# Designing a minibinder against a DUF6166 protein

A phenylalanine on one of the target's helices meets two helices of the starting binder at once. The target is a DUF6166 domain-containing protein from Arcobacteraceae, possibly just one domain of it, and the binder has three helices and 79 residues.

Target sequence: MELPSINLFSFIFNLKKEKPKNGYFLEFNKKGSEDSRHHIFKENKVIDSRIDLKNISMGVLWGYNGAGPRQAALAILADYKNDEFALKHYEQFAIDVINKLKYDRNDFLKFTTIQDWIDNLHFTADYAELEDDKSEKY

Starting binder: MSELEQVEQILARLRRLYDNLDRAISEGDPESIAYVQRIYAAEEGGGVATEADYRDLKWIVFELLEKFEKRYRELKAQQ

Predicted complex (target, then binder):
């Protein structure tokens, strides 16, 4: 790890110029109140939790197995791809991606991570459909 | 100055900035806003930080805190 020079604030502002815009920023509310809300941002704009699409949990969360992470998975896939894809795949996306994010803190989920997951999902789905056809011939 | 002492000073400065960013965003605390705006103006050659700037800075400072807290633990383990 490189130690910043005596100009810590200049270092921070240089990083700000390089801040990635190629993913979702997941903001954990450290206040810890029962009414605290966590947010998911794309390019500094909060994305909708999409409880209108499916009400799994009142809020989004990540880093564990539960309703909050499933809601986050739905919201992210709906924003990244579309509503139909999100409804079909949000549970598996939670298992493979959202549940593995940093627990109890901020995290960042790159678009490339999501796209790689989608690409592998299509491969797995095609294989599973082939096996189902094979079973029907018994 | 040893690397441990340098990391301790960095953490103290990051924690102060993080706390002021957090209070400015969550509470609208005028002293915290003034603190952040002074630093922003000095580094950007003037101007006023927007809400997006506050959130960007808070995220960056949080990530740096995690990195230097890890380095601090590593250095303490070497003592």
């Amino acid at each position: 790890m490189e130690l910043p020079s005596i100009n810590l604030f200049s270092f921070i502002f240089n990083l700000k110029k390089e801040k990635p815009k190629n993913g979702y920023f997941l903001e954990f509310n450290k206040k810890g109140s029962e009414d605290s809300r966590h947010h998911i941002f794309k390019e500094n704009k909060v994305i909708d939790s999409r409880i209108d699409l499916k009400n799994i949990s009142m809020g989004v969360l990540w880093g564990y197995n539960g309703a909050g992470p499933r809601q986050a998975a739905l919201a992210i896939l709906a924003d990244y791809k579309n509503d139909e894809f999100a409804l079909k795949h949000y549970e598996q996306f939670a298992i493979d991606v959202i549940n593995k994010l940093k627990y109890d803190r901020n995290d960042f989920l790159k678009f490339t991570t999501i796209q790689d997951w989608i690409d592998n999902l299509h491969f797995t789905a095609d294989y599973a459909e082939l096996e189902d056809d094979k079973s029907e011939k018994y | 100055m040893s690397e441990l002492e340098q990391v301790e000073q960095i953490l103290a400065r990051l924690r102060r900035l993080y706390d002021n960013l957090d209070r400015a965003i969550s509470e609208g605390d005028p002293e915290s806003i003034a603190y952040v705006q002074r630093i922003y103006a000095a580094e950007e050659g003037g101007g006023v930080a927007t809400e997006a700037d506050y959130r960007d800075l808070k995220w960056i400072v949080f990530e740096l805190l995690e990195k230097f807290e890890k380095r601090y633990r590593e250095l303490k383990a070497q003592q």

That phenylalanine is the target's F13, and the site extends from its helix to strand residues such as F25 and E27. Every structure and binding effect here is predicted, not measured. Each candidate makes one or two swaps in the current lead, the best binder so far, which at first is the starting design.

## The target's strands and nearby loop

Does K58→R gain or lose affinity compared with the starting design?

Result: It is predicted to gain a great deal, and becomes the current lead. On binder helix 3, the lysine only grazes the target's E27, whereas arginine forms a salt bridge with it and rests against the target's F25. The broad, flat guanidinium group probably suits an acid and an aromatic ring lying side by side. The binder's D22 also gains a hydrogen bond to the target's N106, while its D56 loses a salt bridge to the target's K19.

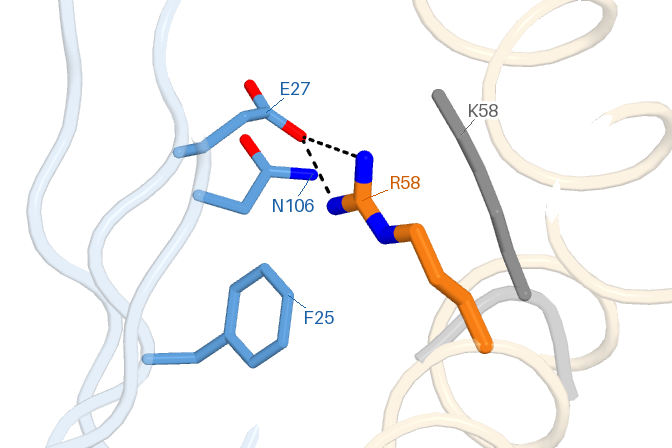
K58→R beside target F25, E27 and N106, with the old side chain gray, the new one orange and target residues blue. In every panel, a dashed line is a polar contact in that particular model; some don't hold up in repeat predictions, and the text doesn't count them.

Is E43→D/F62→L expected to strengthen or weaken binding?

Result: It is expected to weaken it greatly. At binder position 43, on helix 2, the shorter aspartate keeps a hydrogen bond to the target's S10 but no longer reaches its F9. Leucine at 62, on helix 3, touches the same target residues as phenylalanine: F25, N106, D107 and F108. Both swaps may loosen the fit, but their shares cannot be separated.

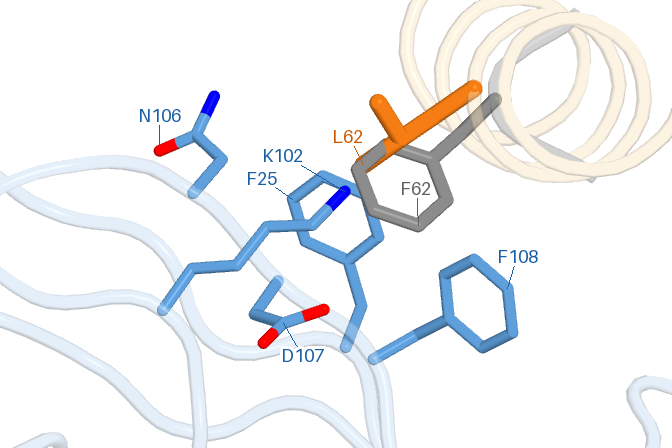
F62→L among target F25, K102, N106, D107 and F108.

## Around the target's N-terminal stretch

Is E3→T a worse binder than the current lead?

Result: No, the two are predicted to be about equal, so the lead stays. Neither side chain, near the start of binder helix 1, makes a lasting contact with the target, which probably explains the indifference.

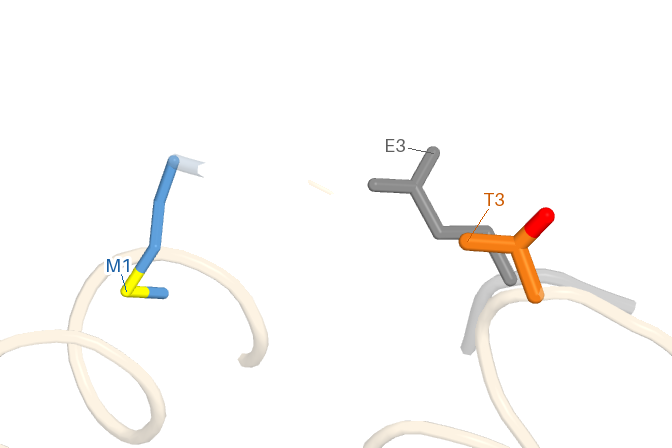
E3→T near target M1.

Which binds more tightly, R55→Y/L64→T or the current lead?

Result: The lead does, according to the prediction. On binder helix 3, tyrosine at 55 stays against the target's F41 and reaches its N44, but cannot replace arginine's salt bridge to E27. Leucine at 64 touches the target's F11, I12 and L15, while the smaller, more polar threonine keeps only I12. Either loss could account for the decline.

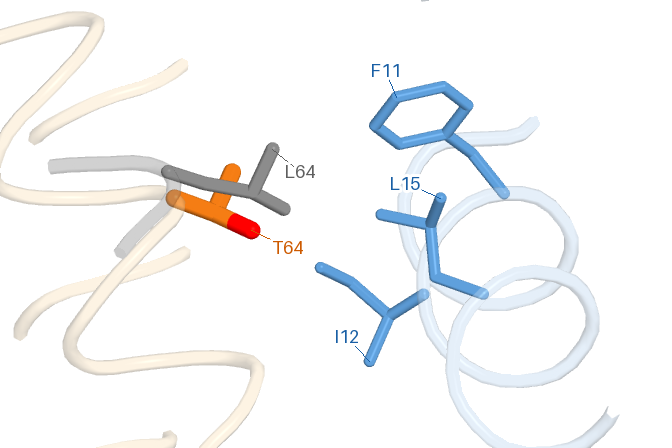
L64→T beside target F11, I12 and L15.

Does V7→R gain or lose affinity?

Result: Neither; computed affinity is about the same, and the lead is unchanged. Valine, on binder helix 1, just brushes the target's L3. Arginine lies against L3 and hydrogen bonds to the backbone of the target's M1. A bond to a chain end, which is often mobile, may be worth little.

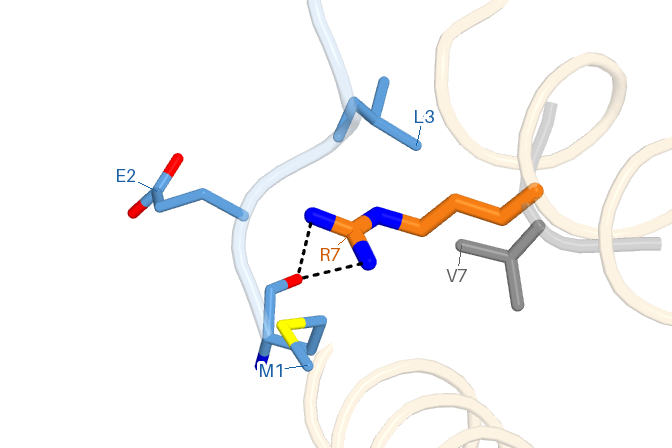
V7→R beside target M1, E2 and L3.

## Along binder helix 3

Is W59→E/F68→M predicted to strengthen or weaken binding?

Result: It is predicted to strengthen it, and this candidate becomes the current lead, with R58 retained. Tryptophan at 59 spreads across the target's K21, G23, Y24, F25, E43 and F108, while glutamate touches only F108. Methionine at 68 keeps the target's L3 but lets go of M1. Elsewhere, the binder's E63 gains a hydrogen bond to the target's N22, and its I10 meets the target's L8. Shedding bulk may let the helix settle better, though neither swap can be credited alone.

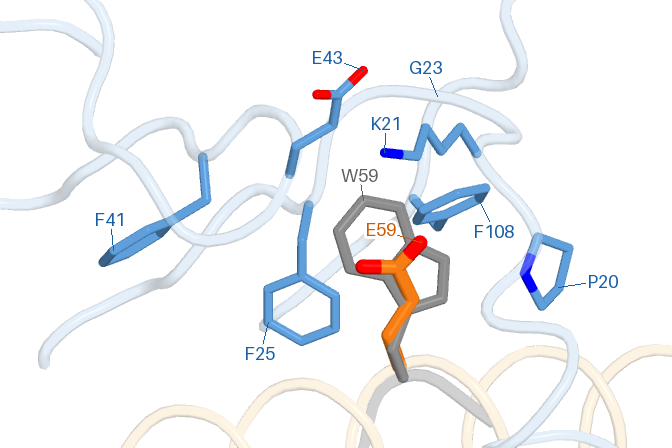
W59→E near target P20, K21, G23, F25, F41, E43 and F108.

## The target's aromatic patches and their surroundings

Is Y40→H a worse binder than the current lead?

Result: Yes, it is predicted to be worse. Both rings, on binder helix 2, touch the target's F13, but the smaller, more polar histidine is probably a poorer partner for it. The hydrogen bond from binder E63 to target N22 also disappears.

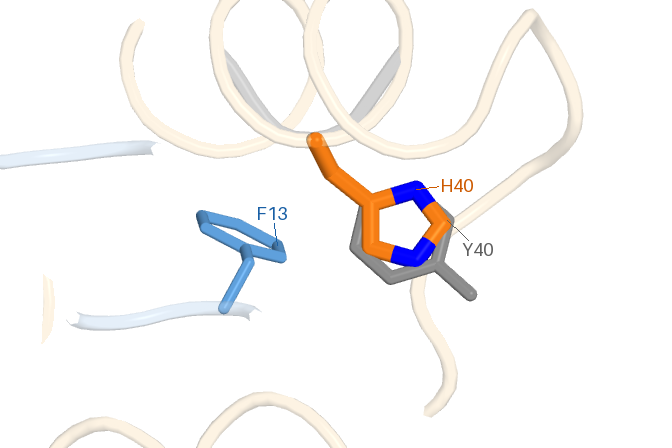
Y40→H beside target F13.

Which binds more tightly, Y18→V or the current lead?

Result: The lead is predicted to, by a wide margin. Tyrosine, on binder helix 1, hydrogen bonds to the target's N106, and valine has neither the reach nor the hydroxyl to do so. The candidate cannot be placed reliably on the target, so blaming that bond remains an inference.

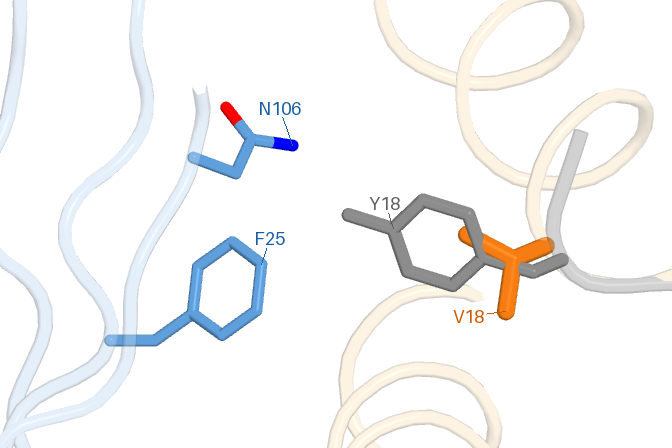
Y18→V laid onto the earlier design's pose, near target F25 and N106.

Does E44→Y/A52→V gain or lose affinity?

Result: It loses heavily in the prediction. Tyrosine at 44, on binder helix 2, touches the target's F13 as glutamate does. Valine at 52, on helix 3, only skims the target's N44, like alanine. The binder's E59 even gains a salt bridge to the target's K19, so the contacts do not explain the drop.

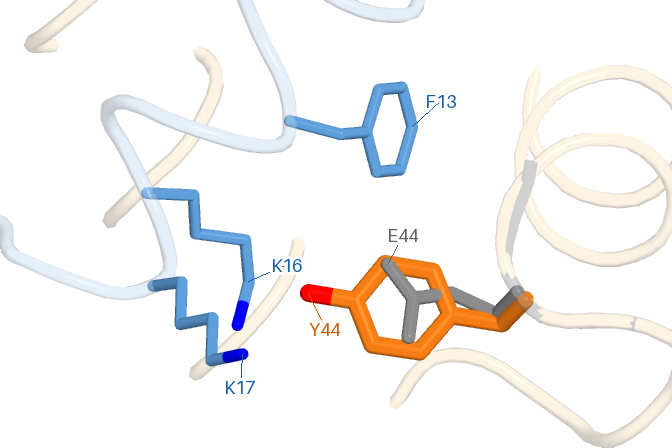
E44→Y near target F13, K16 and K17.

Is I39→V expected to strengthen or weaken binding?

Result: It is expected to weaken it sharply. Valine, on binder helix 2, still touches the target's F9 and F13, but with one carbon fewer it may fill the space beside them less snugly. Farther away, binder I10 loses target S5 and binder E63 loses its bond to target N22, suggesting a shifted fit.

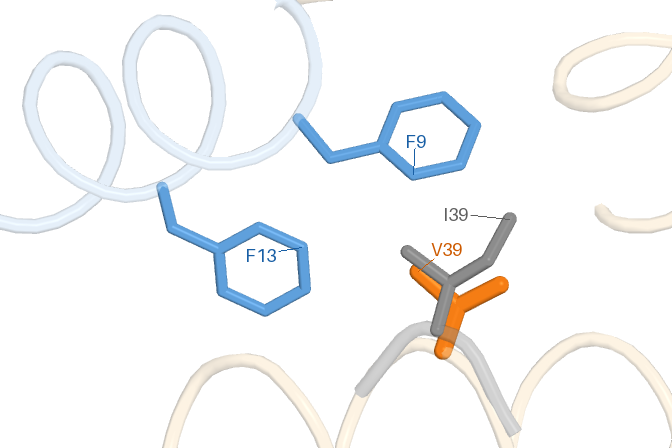
I39→V beside target F9 and F13.

Is S26→T/A52→E a worse binder than the current lead?

Result: Yes, its modelled binding is weaker. On binder helix 1, threonine at 26 reaches the target's E27, with which serine has no regular contact. Glutamate at 52 remains at the fringe of the target's N44. The binder's R55 loses its salt bridge to E27, a plausible cost that cannot be assigned to either swap.

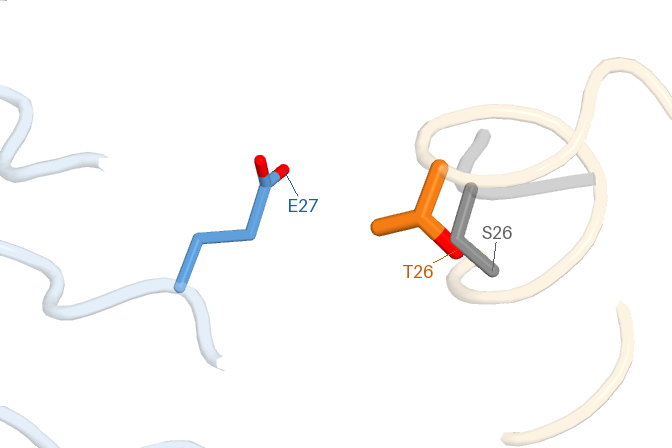
S26→T beside target E27.

Which binds more tightly, I39→F or the current lead?

Result: The prediction strongly favors the lead. Phenylalanine keeps the target's F9 but loses F13. The binder's E44 also parts from F13, and its I10 from the target's S5 and L8. The ring may push the surfaces apart. Taken with the valine result, this suggests that position 39 needs a close match in size and shape.

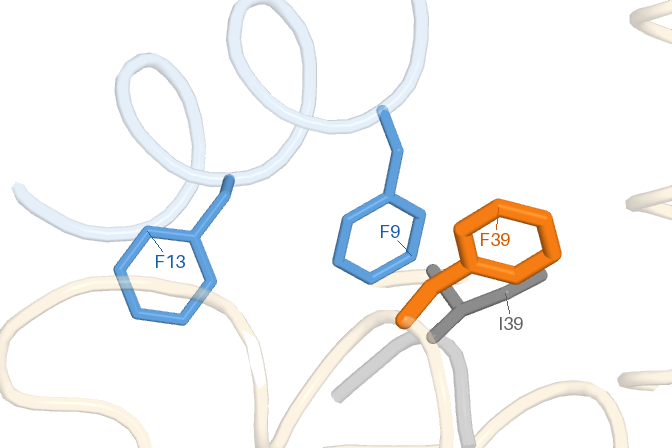
I39→F beside target F9 and F13.

Does L17→Y/Y40→H gain or lose affinity?

Result: It is computed to lose affinity. Tyrosine at 17, on binder helix 1, keeps leucine's contact with the target's F9 and adds I12, while histidine at 40 still meets F13. Binder I10 loses target L8. Since Y40→H is unfavorable alone, the tyrosine need not be harmful, but it does not rescue the candidate.

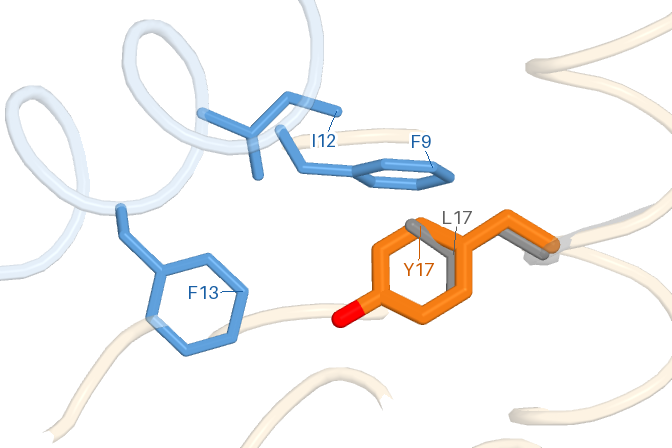
L17→Y beside target F9, I12 and F13.

Is I33→L/Y40→H predicted to strengthen or weaken binding?

Result: It is predicted to weaken it greatly. Neither residue at 33, on binder helix 2, holds a contact with the target, and histidine again touches F13. Binder I10 loses target S5, and binder D56 loses target K16. The drop exceeds that for Y40→H alone, hinting that position 33 acts indirectly, perhaps through the binder's own packing.

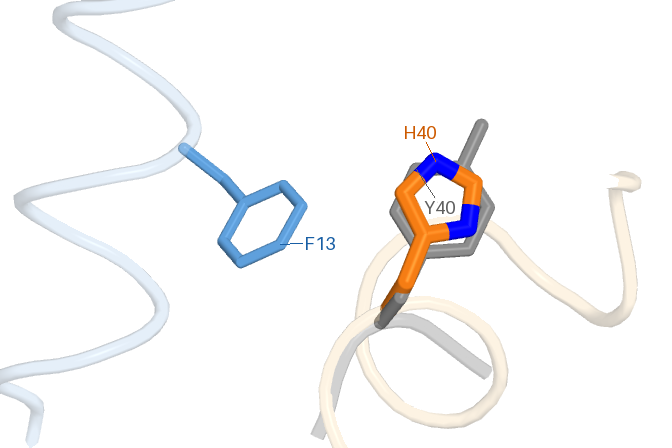
Y40→H beside target F13.

## The surface around the target's F25

Is R58→D a worse binder than the current lead?

Result: Yes, it is predicted to be far worse, and it yields no trustworthy binding arrangement. Arginine lies against the target's F25 and pairs with its E27. Aspartate is probably too short for the ring and would bring a negative charge toward the acid.

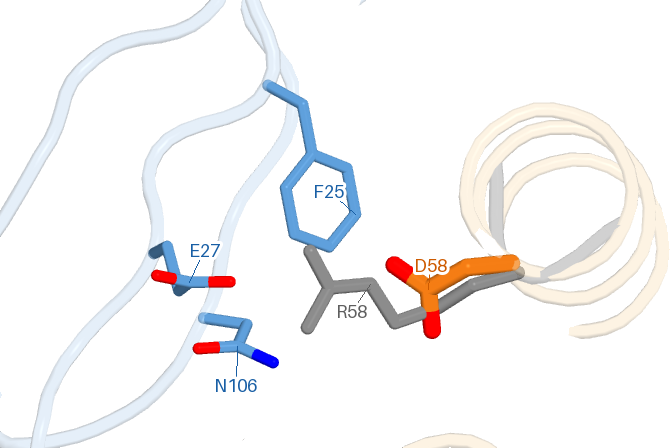
R58→D laid onto the earlier design's pose, near target F25, E27 and N106.

Which binds more tightly, F62→N or the current lead?

Result: The lead is predicted to bind far more tightly, and the candidate's position on the target is uncertain. Phenylalanine sits among the target's F25, N106, D107 and F108. Small, polar asparagine probably cannot replace its ring between those aromatic neighbors, which is consistent with the poor showing of the leucine-containing candidate.

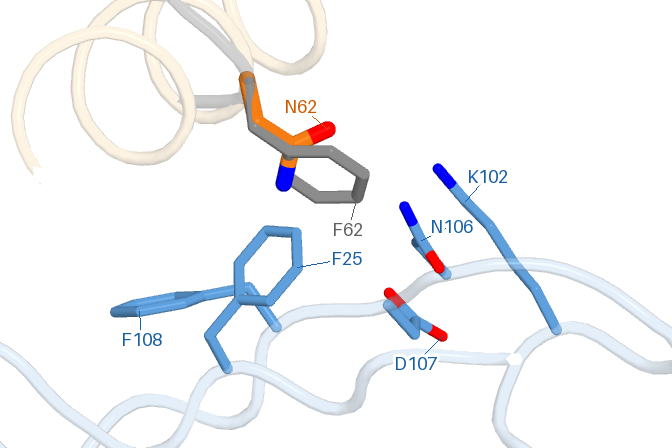
F62→N laid onto the earlier design's pose, near target F25, K102, N106, D107 and F108.

## What this target wants

The best design overall carries K58→R/W59→E/F68→M. It is predicted to bind far better than the start, with a confidently modelled interface.

Final binder: MSELEQVEQILARLRRLYDNLDRAISEGDPESIAYVQRIYAAEEGGGVATEADYRDLREIVFELLEKMEKRYRELKAQQ

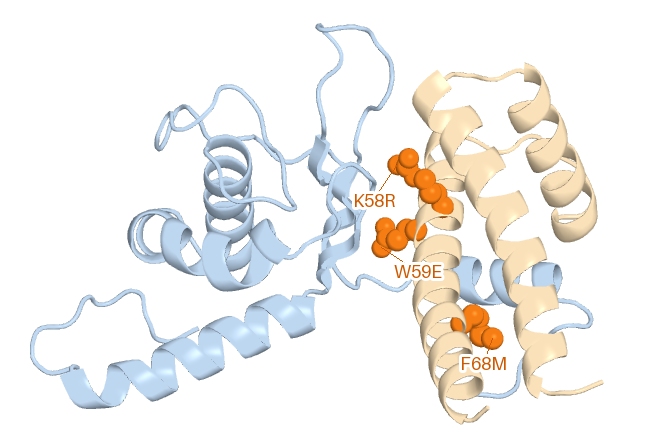
The final complex, with the target pale blue, the binder pale orange and side chains that differ from the start as orange spheres.

At the target's strands and nearby loop, the predictions favor arginine at binder position 58 for F25 and E27, phenylalanine at 62 for F25 and F108, and tyrosine at 18 to hydrogen bond with N106. At the target's helix, they favor isoleucine at 39 against F9 and F13, and tyrosine at 40 against F13.

Evidence from paired swaps is less direct. It supports keeping the binder's R55 for the target's E27, L64 for I12 and L15, and E43 for F9 and S10, and adopting E59 and M68 together. Binder positions 3 and 7 tolerate the swaps tried.

The predictions argue against an acid at 58, a small polar residue at 62, valine at 18, histidine at 40, and either shrinking or enlarging 39. They also caution against choosing swaps just to add contacts, since here extra contacts often bring no predicted gain.